Side-chain swaps in a nanobody against a bacterial GatB/YqeY domain-containing protein

The helical site on this bacterial GatB/YqeY domain-containing protein posed the problem of covering a nonpolar patch surrounded by charge. Target Met28, Leu31, Ala32 and Met35 lay among the basic target residues Arg27, Arg34, Arg60 and Arg75 and the acidic Glu79 and Glu82. Covering such a surface can strip water from charged groups, which then need compatible partners. All structures and binding effects described here were computed, and none was measured.

Target sequence: MGLKERLQEDLKAAMRAGDEPRKTAIRMALLAIRMAEVEAARPLSEDEILRVLQNEVKRRRETLEELERANRPDRLMAERAELEALLAYLPQPLTREEIEAMAREVIAEIGATSPAQLGEVMKRLMPRVRGRADGREVQEIVRRLLTEAAS

Starting nanobody sequence: QVQLVETGGGLVQAGGSLRLSCAASGNISSFDELGWYRQAPGKQRELVAAIILSGRTLYADSVQGRFTISRDNAKNAVYLQMNSLTPEDTAVYFCNAKRIDDDDPRVTSDYWGQGTQVTVSS

Numbering runs sequentially along each chain, without an antibody scheme, and residues belong to the binder unless marked as the target's. In the starting model, Ala50, Ile52 and Leu58 of the second binding loop (CDR2) covered the patch, along with framework Leu47. In CDR1, Asp32 formed a salt bridge with target Arg27, as did Glu33 with target Arg34. Arg56 of CDR2 paired with target Glu79 and Glu82, while CDR3 reached the target helix carrying Gln8, Leu11 and Lys12. Each variant was built on and compared with the template, meaning the best design up to that point.

1. The predicted effect of p.Asp104Gln + p.Pro105Leu in CDR3 was negative. Position 104 had no stable contact in either form. Pro105 had rested against target Leu11 and Lys12, whereas leucine met target Gln8 and Leu11. Asp102 gained packing with target Met15, but Arg106 lost its hold on target Gln8 and its salt bridge to target Glu9. Removing the rigid proline may have shifted the loop.

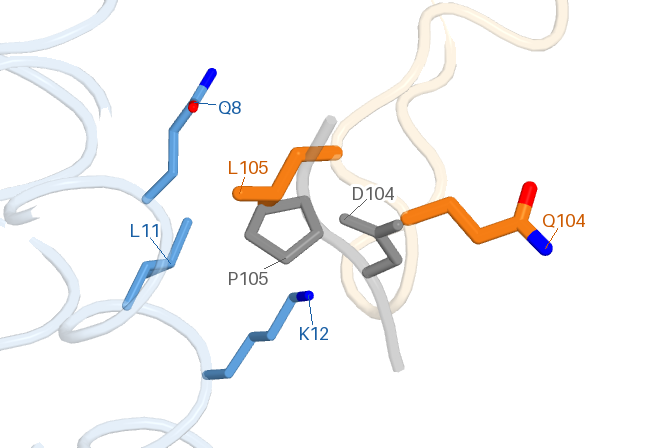
The p.Asp104Gln + p.Pro105Leu swaps near target Gln8, Leu11 and Lys12, with old side chains gray, new ones orange and target residues blue. The close-ups each come from a single predicted structure, whose polar contacts are dashed; the text follows the consensus of the predictions, so the two can differ.

2. For p.Asp32Leu + p.Ile100Val, the predicted effect was strongly negative, and the nanobody could not be placed reliably on the target. Asp32 had paired with target Arg27, which Ile100 of CDR3 only grazed. Leucine cannot balance an arginine's charge, so loss of the salt bridge was a plausible cause, although the swaps were not separated.

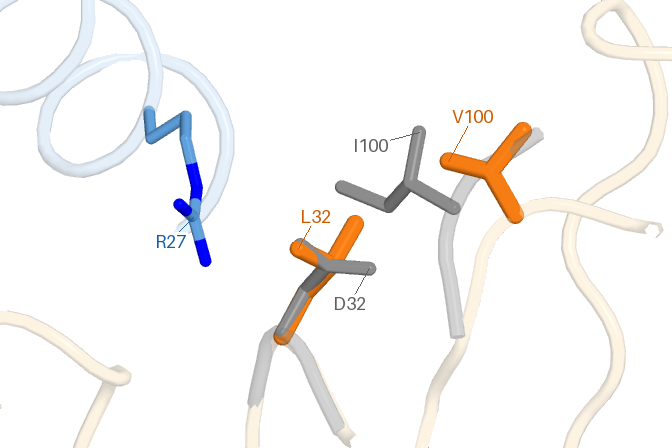
The p.Asp32Leu + p.Ile100Val swaps overlaid on the template's pose beside target Arg27.

3. Combining p.Ile52Val + p.Asp102Leu gave a negative predicted effect. Valine kept the contact that isoleucine had made with target Met28, and Leu102 in CDR3 settled against target Met15, which aspartate had scarcely reached. The smaller valine may have filled its space less well, but the contacts did not explain the decline.

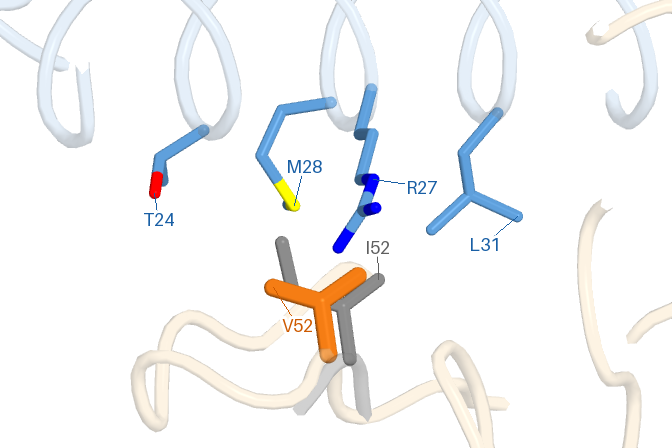
The p.Ile52Val swap among target Thr24, Arg27, Met28 and Leu31.

4. The variant p.Ala50Trp + p.Arg56Trp + p.Pro105Asp had a large negative predicted effect and yielded no dependable binding geometry. Ala50 had sat against target Leu31, where tryptophan might not fit. Arg56 had lain along target Met28 and paired with target Glu79 and Glu82, an ionic role that tryptophan cannot fill. Pro105, next to target Leu11 and Lys12, was also replaced, so any of the swaps could have contributed.

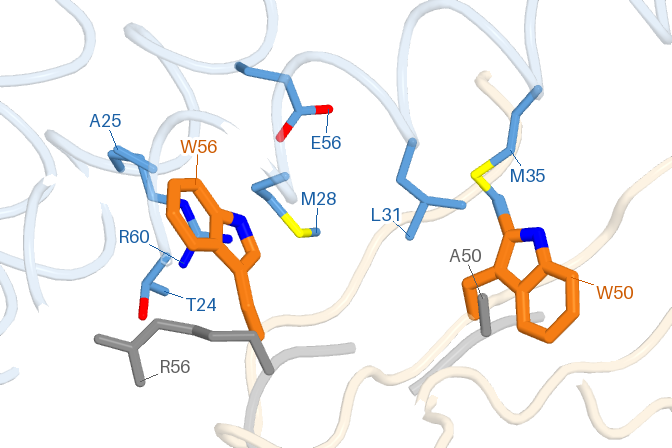
The p.Ala50Trp + p.Arg56Trp swaps with target residues including Met28, Leu31, Met35 and Arg60.

5. With p.Arg56Leu + p.Asp102Glu, the predicted effect was strongly negative, and the arrangement of the complex became uncertain. Position 102, previously just within reach of target Met15, stayed acidic. Position 56 lost the charge that had complemented target Glu79 and Glu82, which seemed the likelier source of harm.

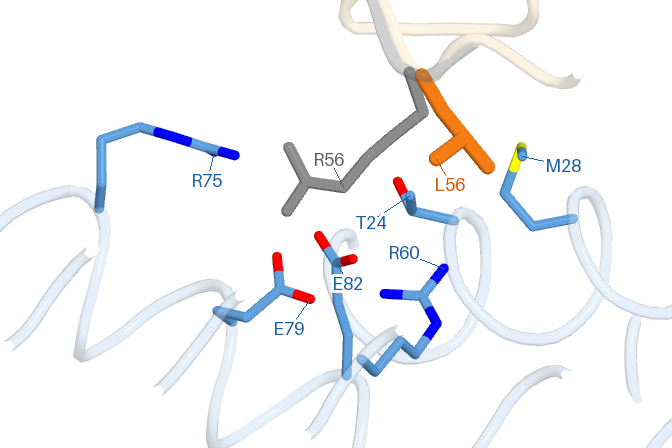
The p.Arg56Leu swap superimposed on the template's pose near target Met28, Arg60, Arg75, Glu79 and Glu82.

6. The predicted effect of p.Leu53Pro + p.Leu58Tyr in CDR2 was roughly neutral, and the starting design remained the template. Proline met target Arg27, where Leu53 had lacked a regular partner. Tyr58 retained target Leu31 and Met35 while exchanging target Ala32 for Met28. Elsewhere, Glu33 reached target Leu31, Arg56 reached target Thr24, and Ile100 replaced Pro105 against target Leu11. This repacking brought no evident net benefit.

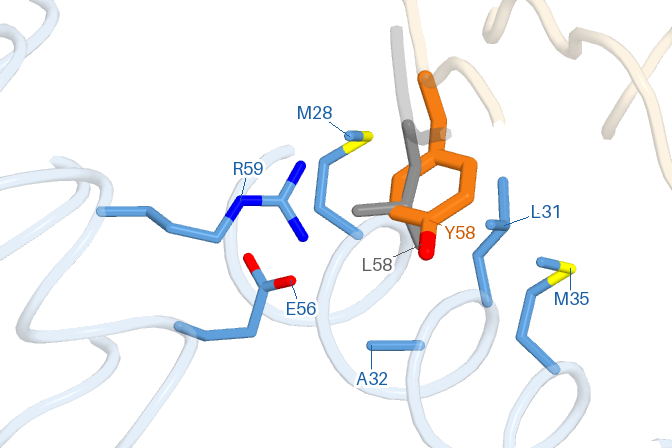
The p.Leu58Tyr swap facing target Met28, Leu31, Ala32 and Met35.

7. In CDR3, p.Asp102Glu + p.Asp103Glu had a positive predicted effect, and this variant became the template. Both side chains lengthened without changing charge. Position 102 still only brushed target Met15, but position 103 went from marginal contact with target Lys12 to a backbone hydrogen bond with it. That bond may have steadied the loop, though neither swap could be credited alone.

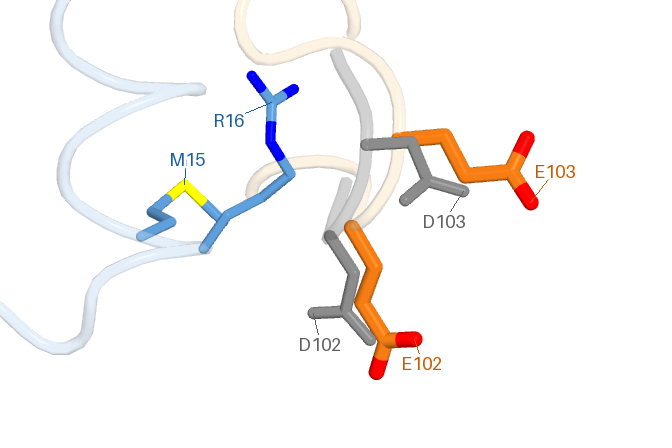
The p.Asp102Glu + p.Asp103Glu swaps beside target Met15 and Arg16.

8. Introducing p.Arg56His + p.Thr57Tyr + p.Leu58Tyr produced a large negative predicted effect, with no trustworthy placement. Histidine is shorter than arginine and mostly uncharged, so it probably could not maintain the bridges to target Glu79 and Glu82. The tyrosines added bulk where Thr57 had skirted target Met28 and Arg59 and where Leu58 had covered the patch, although Tyr58 had been accommodated in variant 6.

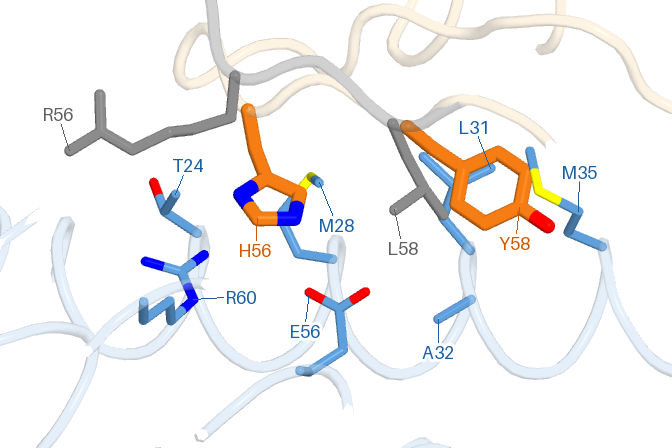
The p.Arg56His + p.Leu58Tyr swaps overlaid on the template's pose near target Met28, Leu31, Met35 and Arg60.

9. For p.Glu33Thr + p.Ile100Thr, the predicted effect was strongly negative. Thr33 lay against target Leu31 but lacked the glutamate's salt bridge to target Arg34. Thr100 gave up the isoleucine's faint contacts with target Leu11 and Arg27, and framework Glu46 came near the similarly charged target Glu39. The new packing apparently did not compensate for the poorer charge matching.

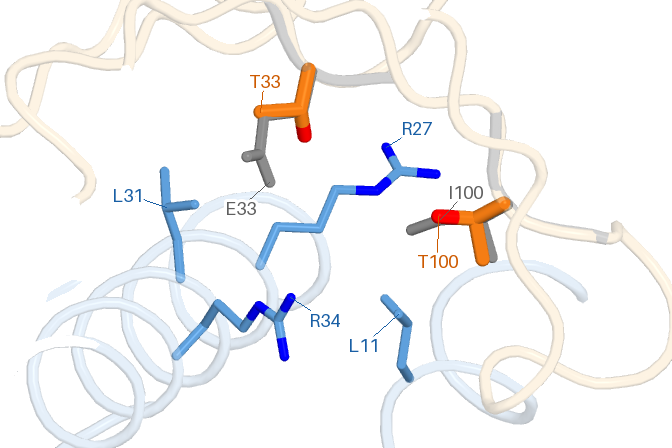
The p.Glu33Thr + p.Ile100Thr swaps with target Leu11, Arg27, Leu31 and Arg34.

10. The swaps p.Glu33Leu + p.Arg56Lys + p.Glu102Ile had a large negative predicted effect and left the binding mode unresolved. Leu33 removed the acidic partner of target Arg34, and Ile102 replaced an acid at the edge of target Met15. Lys56 preserved the positive charge but lacked arginine's broad hydrogen-bonding group, which may have mattered to target Glu79 and Glu82.

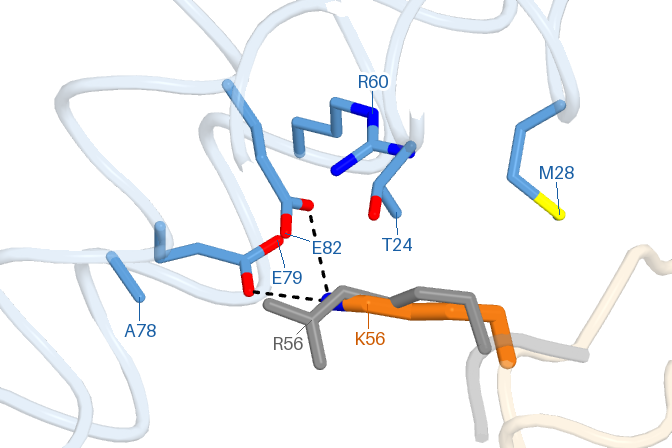
The p.Arg56Lys swap near target Met28, Arg60, Glu79 and Glu82.

11. The predicted effect of p.Arg56Phe + p.Leu58Ile was strongly negative, and no reliable complex emerged. Phenylalanine could in principle cover target Met28, but it could not reproduce the salt bridges of Arg56. Isoleucine branches closer to the backbone than leucine and may have fitted target Leu31, Ala32 and Met35 less well.

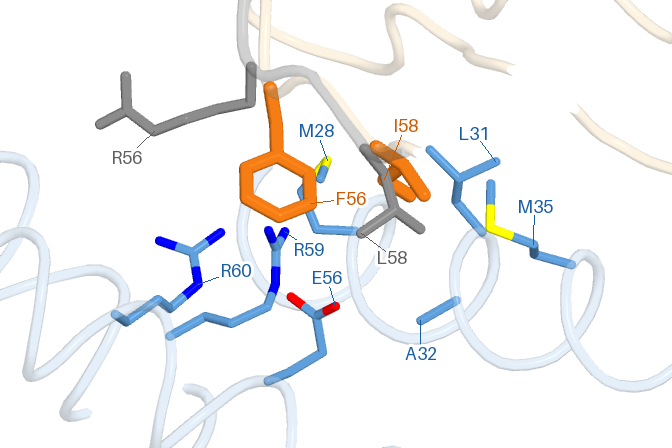
The p.Arg56Phe + p.Leu58Ile swaps set on the template's pose beside target Met28, Leu31, Ala32 and Met35.

12. Pairing p.Leu58Ile + p.Pro105Val also gave a large negative predicted effect, with the nanobody's position in doubt. Leu58 had covered target Leu31, Ala32 and Met35, and Pro105 had met target Leu11 and Lys12. Both replacements were nonpolar and Arg56 was intact, suggesting that side-chain shape or backbone constraint mattered at one or both positions.

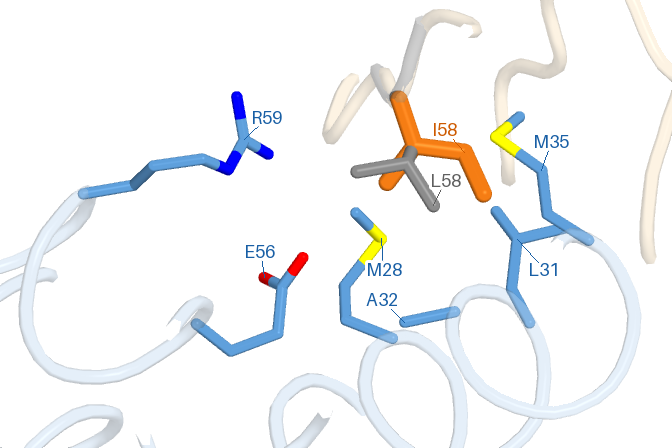
The p.Leu58Ile swap superimposed on the template's pose near target Met28, Leu31, Ala32 and Met35.

13. With p.Asp32Glu + p.Glu103Asp, the predicted effect was positive. Glu32 preserved both the packing and the salt bridge with target Arg27, and the restored Asp103 kept the backbone hydrogen bond to target Lys12. Framework Tyr37 gained contact with target Val38 and Ser54 with target Thr24, while Gln44 left target Ala41 and Pro105 left target Leu11. A small change in seating may explain the gain. The new template carried Glu32 and Glu102.

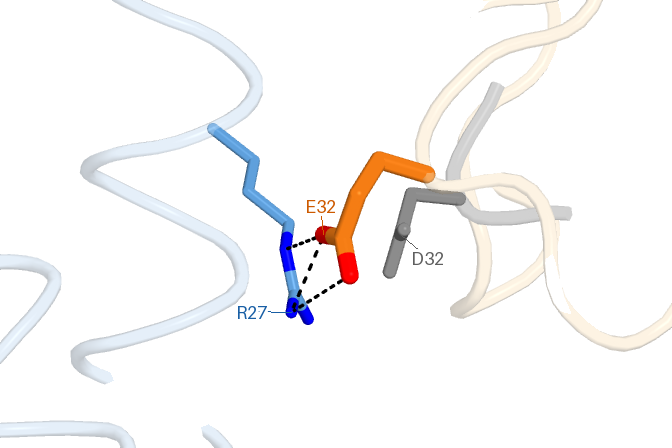
The p.Asp32Glu swap beside target Arg27.

14. The variant p.Glu32Asp + p.Asp101Asn had a strongly negative predicted effect. Asp32 still bridged to target Arg27, with a backbone hydrogen bond in place of the earlier packing. Asn101 in CDR3 lightly touched target Met15, whereas aspartate had made no lasting contact. Ser54 lost target Thr24, and Pro105 regained target Leu11. These modest changes did not account for so large a decline.

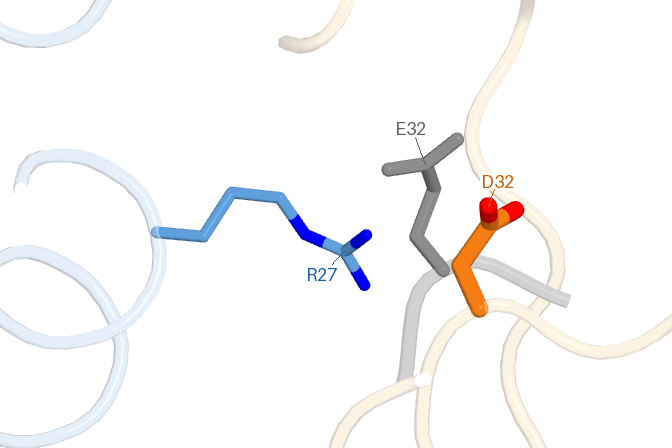
The p.Glu32Asp swap next to target Arg27.

15. For p.Ala50Leu + p.Asp104Val + p.Pro105Asp, the predicted effect was large and negative, and the model offered no credible bound arrangement. Asp104 had lacked a consistent partner. Leucine may have crowded target Leu31 where Ala50 had fitted, and replacing Pro105 may have loosened the loop, despite offering an acid near target Lys12.

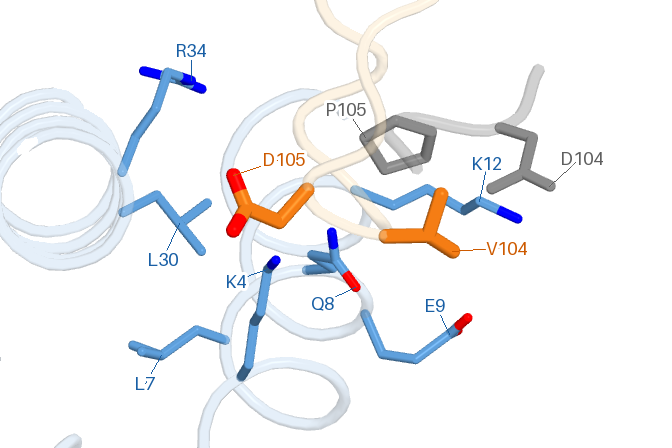
The p.Asp104Val + p.Pro105Asp swaps overlaid on the template's pose near target Gln8, Glu9 and Lys12.

16. Together, p.Glu33Val + p.Leu53Gln + p.Tyr59Val had a strongly negative predicted effect, leaving the interface undefined. Leu53 had made only glancing contact with target Arg27, as had Tyr59 with target Met35. Valine removed the Glu33 salt bridge to target Arg34, a possible cause shared with variants 9 and 10.

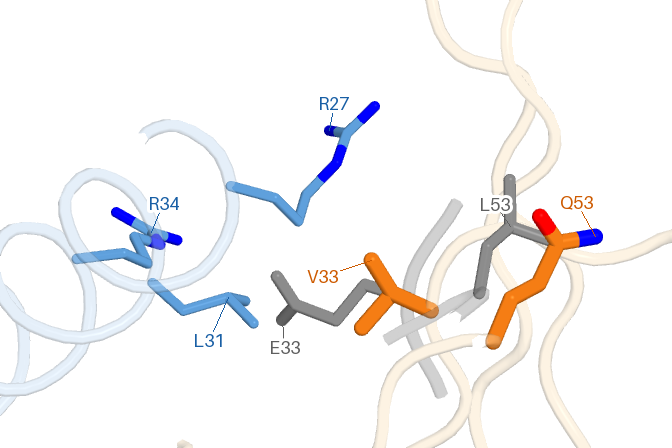
The p.Glu33Val + p.Leu53Gln swaps with target Arg27, Leu31 and Arg34.

17. The predicted effect of p.Glu32Asp + p.Lys98His + p.Asp101Asn was positive, and all these swaps entered the template. Lys98 in CDR3 had pressed a positive charge against target Arg34, whereas histidine kept the packing and formed a hydrogen bond with it. Asp32 retained the salt bridge to target Arg27 without the packing, and Asn101 had no stable partner. Glu33 gained contact with target Leu31, and Glu102 with target Met15. Only His98 distinguished this design from variant 14, which isolated its benefit in this background, probably through replacing repulsion with a hydrogen bond.

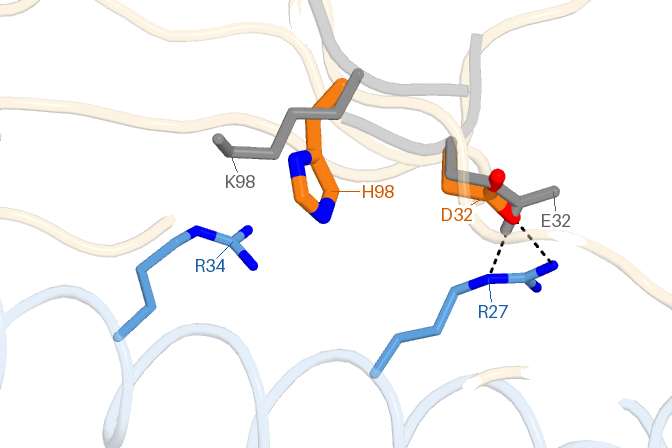
The p.Glu32Asp + p.Lys98His swaps beside target Arg27 and Arg34.

18. Applying p.His98Arg + p.Asn101Asp gave a negative predicted effect. Arg98 still lay against target Arg34, but the hydrogen bond disappeared and like charges were again close together. Asp101 grazed target Met15, Pro105 regained target Leu11, and Glu33 lost target Leu31. The result was consistent with renewed repulsion at position 98, although position 101 had changed too.

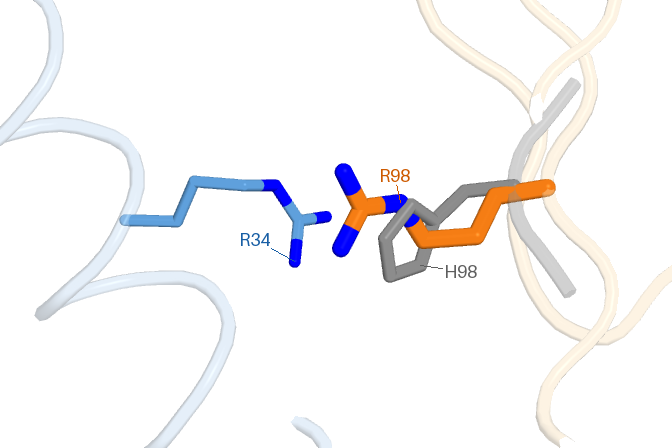
The p.His98Arg swap facing target Arg34.

Variant 17 was the best design overall, with predicted binding far better than at the start and a confidently modelled interface. Positions 32 and 103 had returned to aspartate, leaving a net change of p.Lys98His + p.Asp101Asn + p.Asp102Glu.

Final nanobody sequence: QVQLVETGGGLVQAGGSLRLSCAASGNISSFDELGWYRQAPGKQRELVAAIILSGRTLYADSVQGRFTISRDNAKNAVYLQMNSLTPEDTAVYFCNAHRINEDDPRVTSDYWGQGTQVTVSS

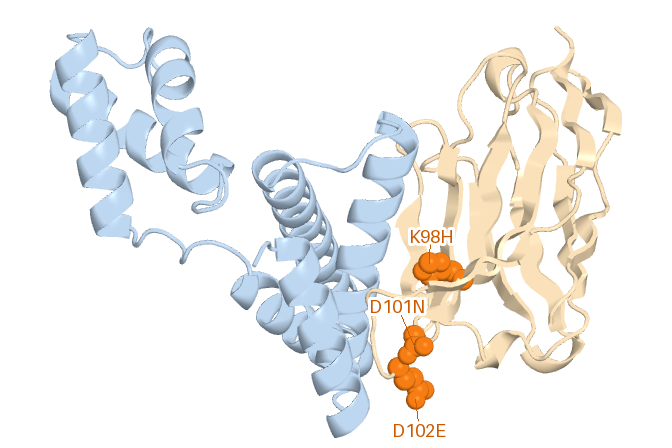
The whole final complex, with the target pale blue, the binder pale orange and side chains that differ from the start as orange spheres.

The predictions favored a closely fitted nonpolar center, with small Ala50 against target Leu31, Ile52 against target Met28, Leu47 against target Met35 and Leu58 across the patch. Around it, they favored complementary charges: either acid at position 32 for target Arg27, glutamate at 33 for target Arg34, and arginine at 56 for target Glu79 and Glu82, despite nearby target Arg60 and Arg75. The clearest single preference was for histidine at 98, a mostly neutral hydrogen-bonding partner for target Arg34. Further along CDR3, the preferred design placed Glu102 against target Met15, Asp103 in a backbone hydrogen bond with target Lys12, and Pro105 against target Gln8 and Lys12.

Most of these preferences were inferred from combined swaps and were therefore tentative for any one position. Within that limit, the predictions argued against lysine or arginine at 98, loss of the acid at 32 or 33, replacement of Arg56 or Pro105, bulk at 50, and isoleucine at 58.